The target was a glycosyltransferase 2-like domain-containing protein from Bacteroidota.

Target sequence: MNKPTVSNITTSLIISTYNRSDALELCVKSVLRQSFLPDEIIIADDGSKEDTRKLIHQLAVSSVVPIIHVWHEDLGFRLASIRNRAIAKASKEYIIQIDGDIVLHKDFVKDHIRFAQKGSFVTGSRVLIKEALTKKC

Starting nanobody, numbered sequentially rather than by an antibody scheme: QVQLQESGGGLVQAGGSLRLSCAASGTTFIIVYTGWYRQAPGKERELVAGISRKGPTRYADSVKSRFTISRDNAKNTVYLQMNSLKPEDTAVYYCAAIGIYDDGDDYWGQGTQVTVSS

Structure prediction before any mutation:
Amino acid sequence: MNKPTVSNITTSLIISTYNRSDALELCVKSVLRQSFLPDEIIIADDGSKEDTRKLIHQLAVSSVVPIIHVWHEDLGFRLASIRNRAIAKASKEYIIQIDGDIVLHKDFVKDHIRFAQKGSFVTGSRVLIKEALTKKC
Amino acid sequence: QVQLQESGGGLVQAGGSLRLSCAASGTTFIIVYTGWYRQAPGKERELVAGISRKGPTRYADSVKSRFTISRDNAKNTVYLQMNSLKPEDTAVYYCAAIGIYDDGDDYWGQGTQVTVSS
Repeated sequence: MNKPTVSNITTSLIISTYNRSDALELCVKSVLRQSFLPDEIIIADDGSKEDTRKLIHQLAVSSVVPIIHVWHEDLGFRLASIRNRAIAKASKEYIIQIDGDIVLHKDFVKDHIRFAQKGSFVTGSRVLIKEALTKKC
Repeated sequence: QVQLQESGGGLVQAGGSLRLSCAASGTTFIIVYTGWYRQAPGKERELVAGISRKGPTRYADSVKSRFTISRDNAKNTVYLQMNSLKPEDTAVYYCAAIGIYDDGDDYWGQGTQVTVSS
């Protein structure tokens, strides 16, 4: 009999963002405080300016989880394109996508992995999840 | 572009110690995270330990307190000190480096075998 646990599923957490570095910082910090950490964080960046790049670098050099910045030149709203590039970069069994302007509760990742392990099927390797927006200003 | 070379693997008796080395060469300044992974026969590759450029570390629960990851910036080398080794630690150990930008992708070494006999 198999005894799946939360620690047996590897996860990629994709965060979409565009020119909202203050929101992105809070979002990433909430991911880094998760009770069950994702195995990688991928920032799907729809063409943000330099302050966002600098923020992501600062977070990445201090992060216990790899943070990968996927960026393309700002040629208008092309969120689907940058998300597809982030999914192609993702290398783990379970993919979670969130917007970069939400703050996650501490068990968000754990709850998702637990739900997936209860025999639910997800076609493909992708689950799109949006939380109610909670901003901290 | 980054090349990684692992060394330090081998055969050791249970309870013994080994130190693995991951020497990086090339454009090493793009590396922001380095990890040790392992894969035993018939099993999936798993994270053992990771270290970010500024020092924070992470360990798999199965190796916590027995293994220590560290970095020597002067040598561009990341180490894995493996103490109190058990037969279940037997695996090929891989070093991997993660770049911040998508043009650099993940970089992997070729692996080094660690075998722990009872």

All structures and binding effects described here were computed, and none was measured.

Round 1 tried Y33F+R53F+D102M+D105S. The binder's Tyr33 lay against target Val64, Val65 and Pro66, and its Arg53 rested on target Val61 while hydrogen-bonding to His57. In CDR3, Asp102 grazed target His69 and Trp71, and Asp105 formed a salt bridge with target Lys89. Predicted binding was far weaker, and the variant could not be placed reliably. Losing several polar groups at once may have been responsible.

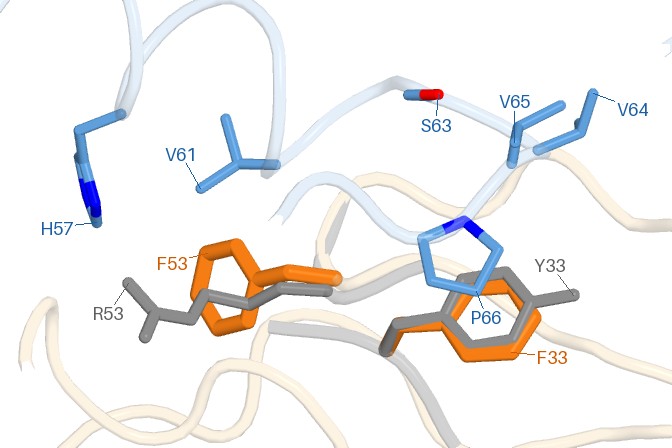
Y33F and R53F near target His57, Val61 and Val64 to Pro66, with old side chains gray, new ones orange and target residues blue. Each close-up shows one of several predicted models, with close polar atoms joined by dashes; a bond that most other predictions lack is treated as absent in the text.

Round 2 made Y101F in CDR3, where the tyrosine leaned on the target's own Arg53 and hydrogen-bonded to it. The predicted effect was negative. Phenylalanine only brushed target Arg53 and His69, suggesting that the hydroxyl had helped hold the ring in place.

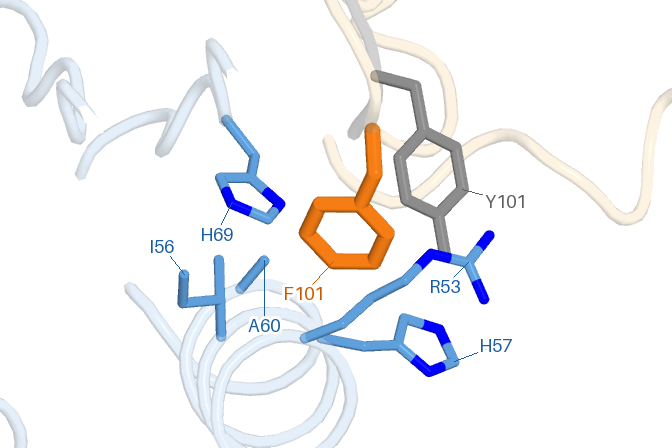
Y101F beside target Arg53, His57 and His69.

In round 3, D106R changed a CDR3 aspartate that had no consistent contact with the target. The mutation was predicted to boost binding and entered the parent sequence. Arg106 formed a salt bridge with target Glu40 and a hydrogen bond to the backbone of target Lys89. Elsewhere, binder Gly104 gained a backbone hydrogen bond with target His69 and binder Arg58 met target Val65, although binder Arg53 lost its bond to target His57. A long, positive side chain probably suited the neighborhood of Glu40 better than a short acid did.

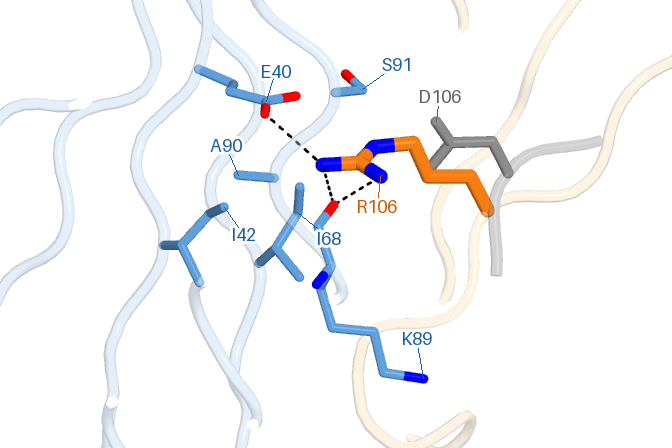
D106R with target Glu40, Ile68 and Lys89.

Round 4 tested S52D in CDR2. The serine hydrogen-bonded to the backbone of target Val61 and sat against Ser62, at the end of a helix. This variant came out far behind in the prediction, with no dependable binding mode. Helix ends of this kind expose carbonyl oxygens, which a hydroxyl can donate to but a carboxylate would likely repel.

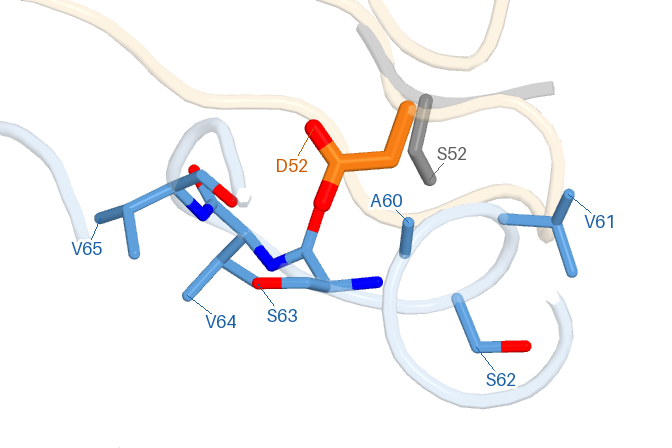
S52D laid onto the parent's pose, near target Val61, Ser62 and Ser63.

Round 5 introduced R58F, replacing a CDR2 arginine that lay along target Leu37 and Val65. It was expected to hurt binding badly. The nanobody shifted, Phe58 only skimmed target Val64 and Val65, and binder Asp103 lost a salt bridge to target Arg85. Although the patch was hydrophobic, a rigid ring apparently could not fit it as the flexible arginine had.

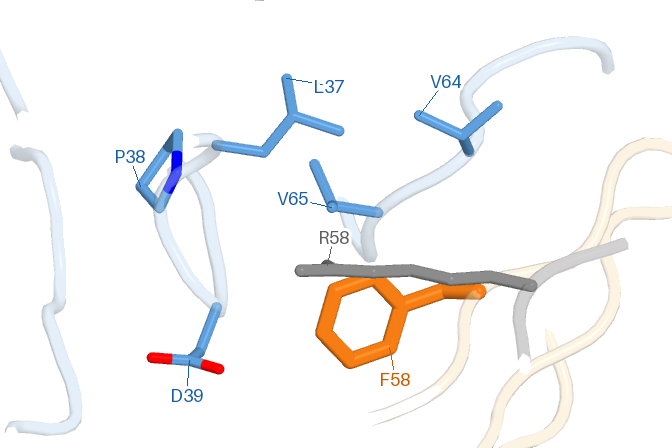
R58F near target Leu37, Asp39, Val64 and Val65.

Round 6, D105N, neutralized the binder aspartate that paired with target Lys89. Predicted binding was essentially unchanged, and the parent sequence was kept. Asn105 hydrogen-bonded to the same lysine, while binder Tyr101 regained contact with target Arg53. A polar partner for Lys89 seemed sufficient, even without a charge.

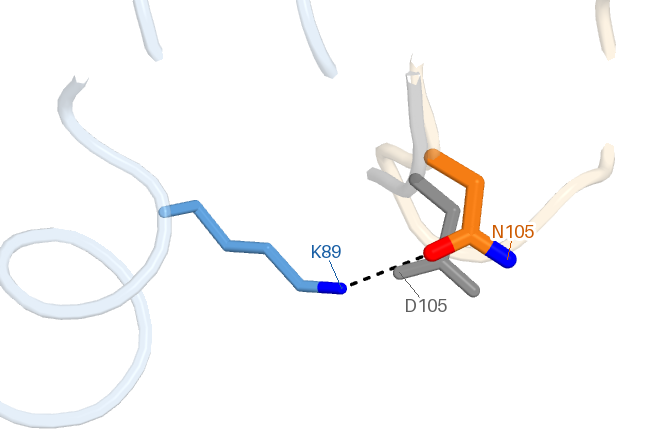
D105N beside target Lys89.

Round 7 combined Y33D+K54R+G104Q+R106N. Binder Tyr33 covered target Val65 and Pro66, while Lys54 and Gly104 made backbone-to-backbone hydrogen bonds with target Val61 and His69, respectively. Arg106 held target Glu40 and Lys89. The set was predicted to diminish binding sharply, and no credible complex emerged. Putting a charge on a hydrophobic loop and removing the Glu40 salt bridge were both plausible causes.

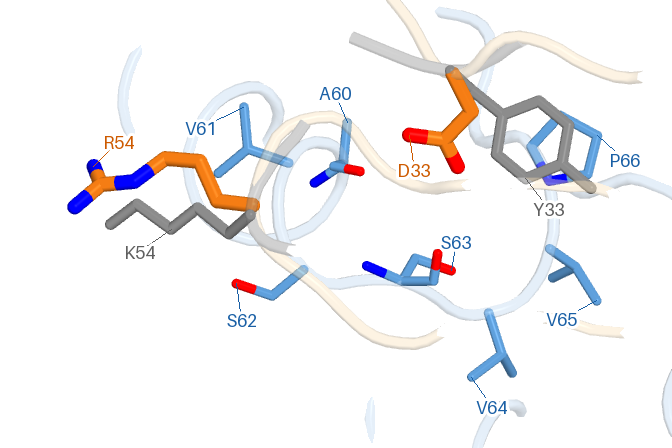
K54R and Y33D laid onto the parent's pose, along target Ala60 to Pro66.

In round 8, T57S removed a methyl group from a CDR2 residue that scarcely reached target Val64. The variant came out about level in the prediction and was not carried forward. Serine remained just as peripheral, though binder Arg58 added contact with Val64. The methyl probably contributed little.

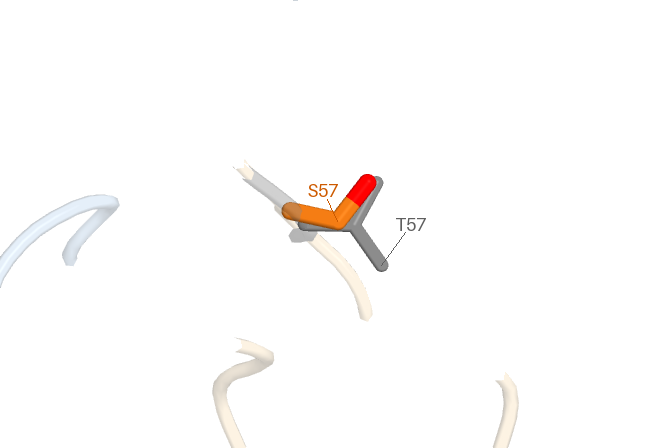
T57S, with no target residue close enough to be drawn.

Round 9 brought V32K+R53K+P56R+D103E. Binder Val32 nestled against target Ala60 and Val61, and binder Arg53 touched Val61 and bonded to its backbone. Pro56 rested on target Ser62, and Asp103 paired with target Arg85. The predicted effect was strongly negative, leaving no trustworthy structure. A lysine forced against a nonpolar helix face was one suspect, but its effect could not be separated from the others.

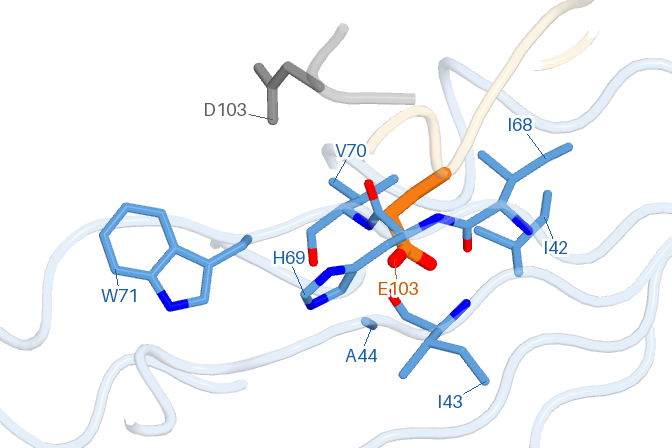
D103E laid onto the parent's pose, near target Ile42 to Ala44 and Ile68 to Trp71.

Round 10 made V32T alone, at the CDR1 position facing target Ala60 and Val61. Predicted binding was stronger, and Thr32 joined Arg106 in the parent sequence. Threonine kept both contacts, and binder Tyr101 settled against target Arg53. Its valine-like shape presumably preserved the fit, but the contacts did not clearly explain the gain.

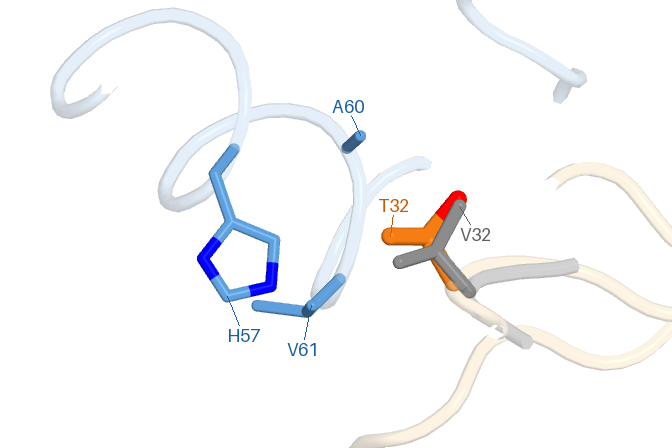
V32T against target His57, Ala60 and Val61.

Round 11 tested R53I+R58Q+D103G+R106L. In this parent sequence, binder Arg53 touched target Val61 and again hydrogen-bonded to His57. Binder Arg58, Asp103 and Arg106 formed salt bridges with target Asp39, Arg85 and Glu40, respectively. The combination was expected to hurt severely, and its position on the target was unresolved. Stripping out so much charge pairing was the likely reason.

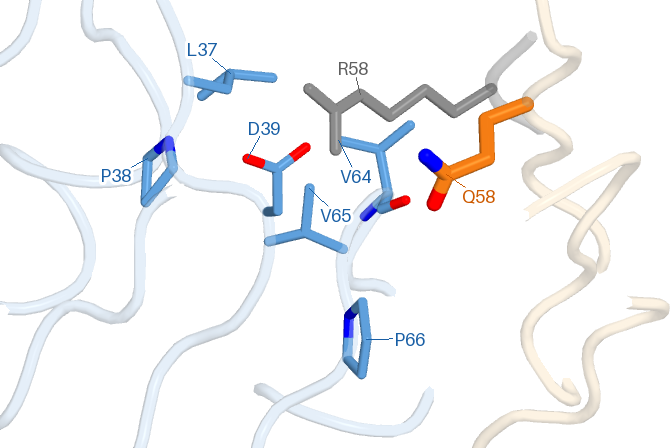
R58Q near target Leu37, Asp39 and Val65.

Round 12 applied T32F+Y33N+Y101H+D103Q. Binder Thr32 contacted target Ala60 and Val61, Tyr33 covered target Val65 and Pro66, and Tyr101 and Asp103 engaged target Arg53 and Arg85. This design fell far behind in the prediction and found no convincing pose. Added bulk against the helix, a missing ring over the loop and a lost charge could each have contributed.

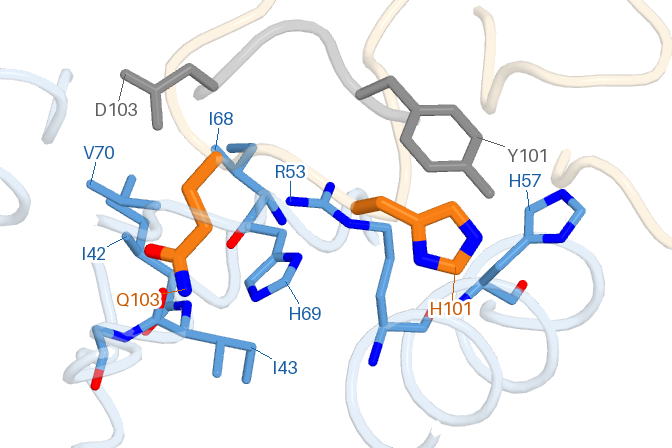
D103Q and Y101H laid onto the parent's pose, near target Arg53, His57, Ile68 and His69.

Round 13 tried P56A+I98T+G104A+D105N. Binder Pro56 touched target Ser62, Ile98 touched target Ile68, Gly104 bonded to the backbone of target His69, and Asp105 paired with target Lys89. The variant came out ahead in the prediction and became the parent sequence. Thr98 now met target Pro66, while Asn105 lay against Ile68 and hydrogen-bonded to Lys89. Ala56 made only glancing contact, and Ala104 had no stable partner. Binder Tyr33 gained target Val64, Arg58 traded target Asp39 and Val65 for Leu37 and Val64, and Tyr101 left target Arg53. Since D105N alone had made little difference earlier, the benefit probably arose from the other mutations or from their joint repacking.

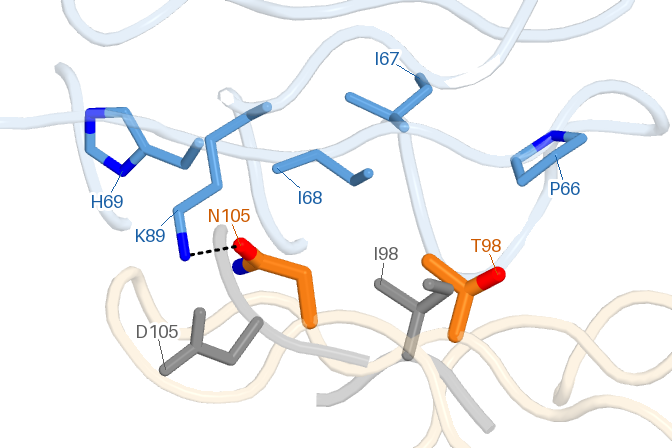
I98T and D105N with target Pro66, Ile68 and Lys89.

Round 14 introduced T32Y+K54M+G99F+R106M. Binder Thr32 and Lys54 both sat on target Val61, Gly99 lightly touched target Ile67, and Arg106 held target Glu40 and Lys89. Predicted binding was much weaker, despite several new contacts. Tyr32 hydrogen-bonded to target His57, Met54 kept the backbone bond to Val61, and Phe99 found no lasting partner. Met106 lay on target Pro66, which binder Thr98 no longer reached. The new contacts may have failed to compensate for the lost arginine, although the added aromatic bulk could also have been costly.

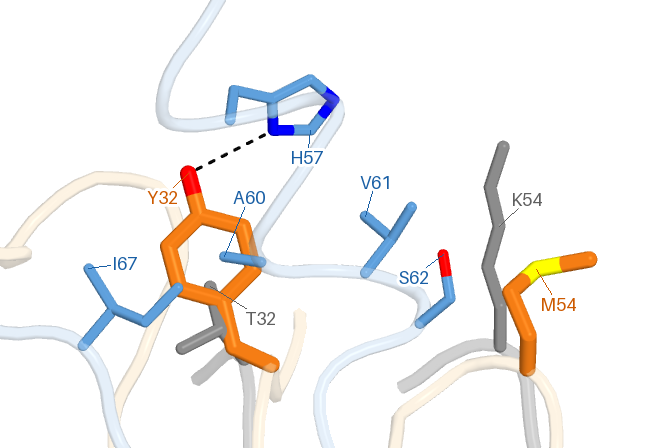
T32Y and K54M near target His57, Ala60, Val61 and Ser62.

Round 15, T32V+A56P+N105D+R106D, restored four starting residues. Binder Thr32 faced target Ala60 and Val61, Ala56 grazed target Ser62 and Val64, and Asn105 and Arg106 together engaged target Ile68, Lys89 and Glu40. The reversions were predicted to diminish binding greatly, and no reliable complex was obtained. Only I98T and G104A remained, so these two apparently depended on the other adopted mutations.

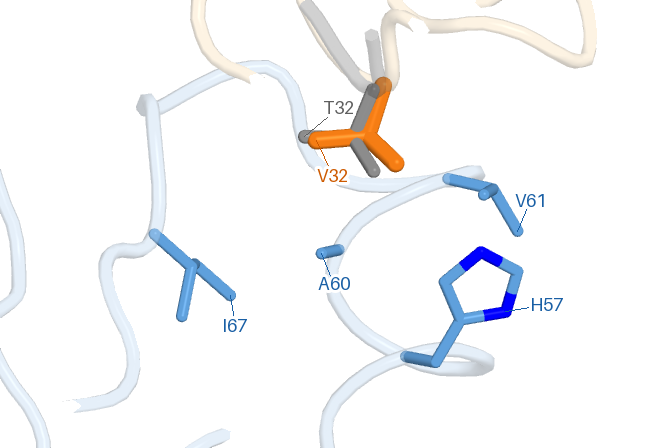
T32V laid onto the parent's pose, near target His57, Ala60 and Val61.

The best design was the one from round 13, carrying V32T+P56A+I98T+G104A+D105N+D106R. Its predicted binding was far stronger than that of the starting nanobody, and its interface was modelled with confidence.

Final sequence: QVQLQESGGGLVQAGGSLRLSCAASGTTFIITYTGWYRQAPGKERELVAGISRKGATRYADSVKSRFTISRDNAKNTVYLQMNSLKPEDTAVYYCAATGIYDDANRYWGQGTQVTVSS

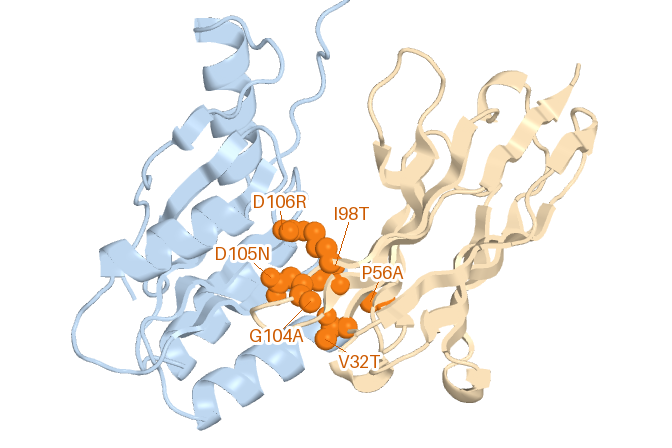
The whole final complex, with the target pale blue, the binder pale orange and side chains that differ from the start as orange spheres.

Overall, the predictions favored a binder that fitted closely over the target's helix end and loop, from Ala60 to Pro66, while offering polar partners to target Glu40 and Lys89. Single mutations supported arginine at binder position 106, a compact threonine at 32, a small hydrogen-bond donor at 52, a flexible arginine at 58 and, at least in the starting design, tyrosine at 101. Position 105 accepted either aspartate or asparagine, and 57 either threonine or serine. The final model also placed the binder's Tyr33 ring and Thr98 on the hydrophobic loop and Ile100 against target His57 and His69. Backbone hydrogen bonds linked binder positions 53 and 54 to target Val61, and 102 and 103 to target Lys89.

The predictions disfavored aspartate at binder position 52 or 106 and phenylalanine at 58 or 101. Bulky or charged residues at 32, small polar residues at 33 and uncharged replacements for Arg106 also looked worth avoiding, though those were tested only alongside other mutations.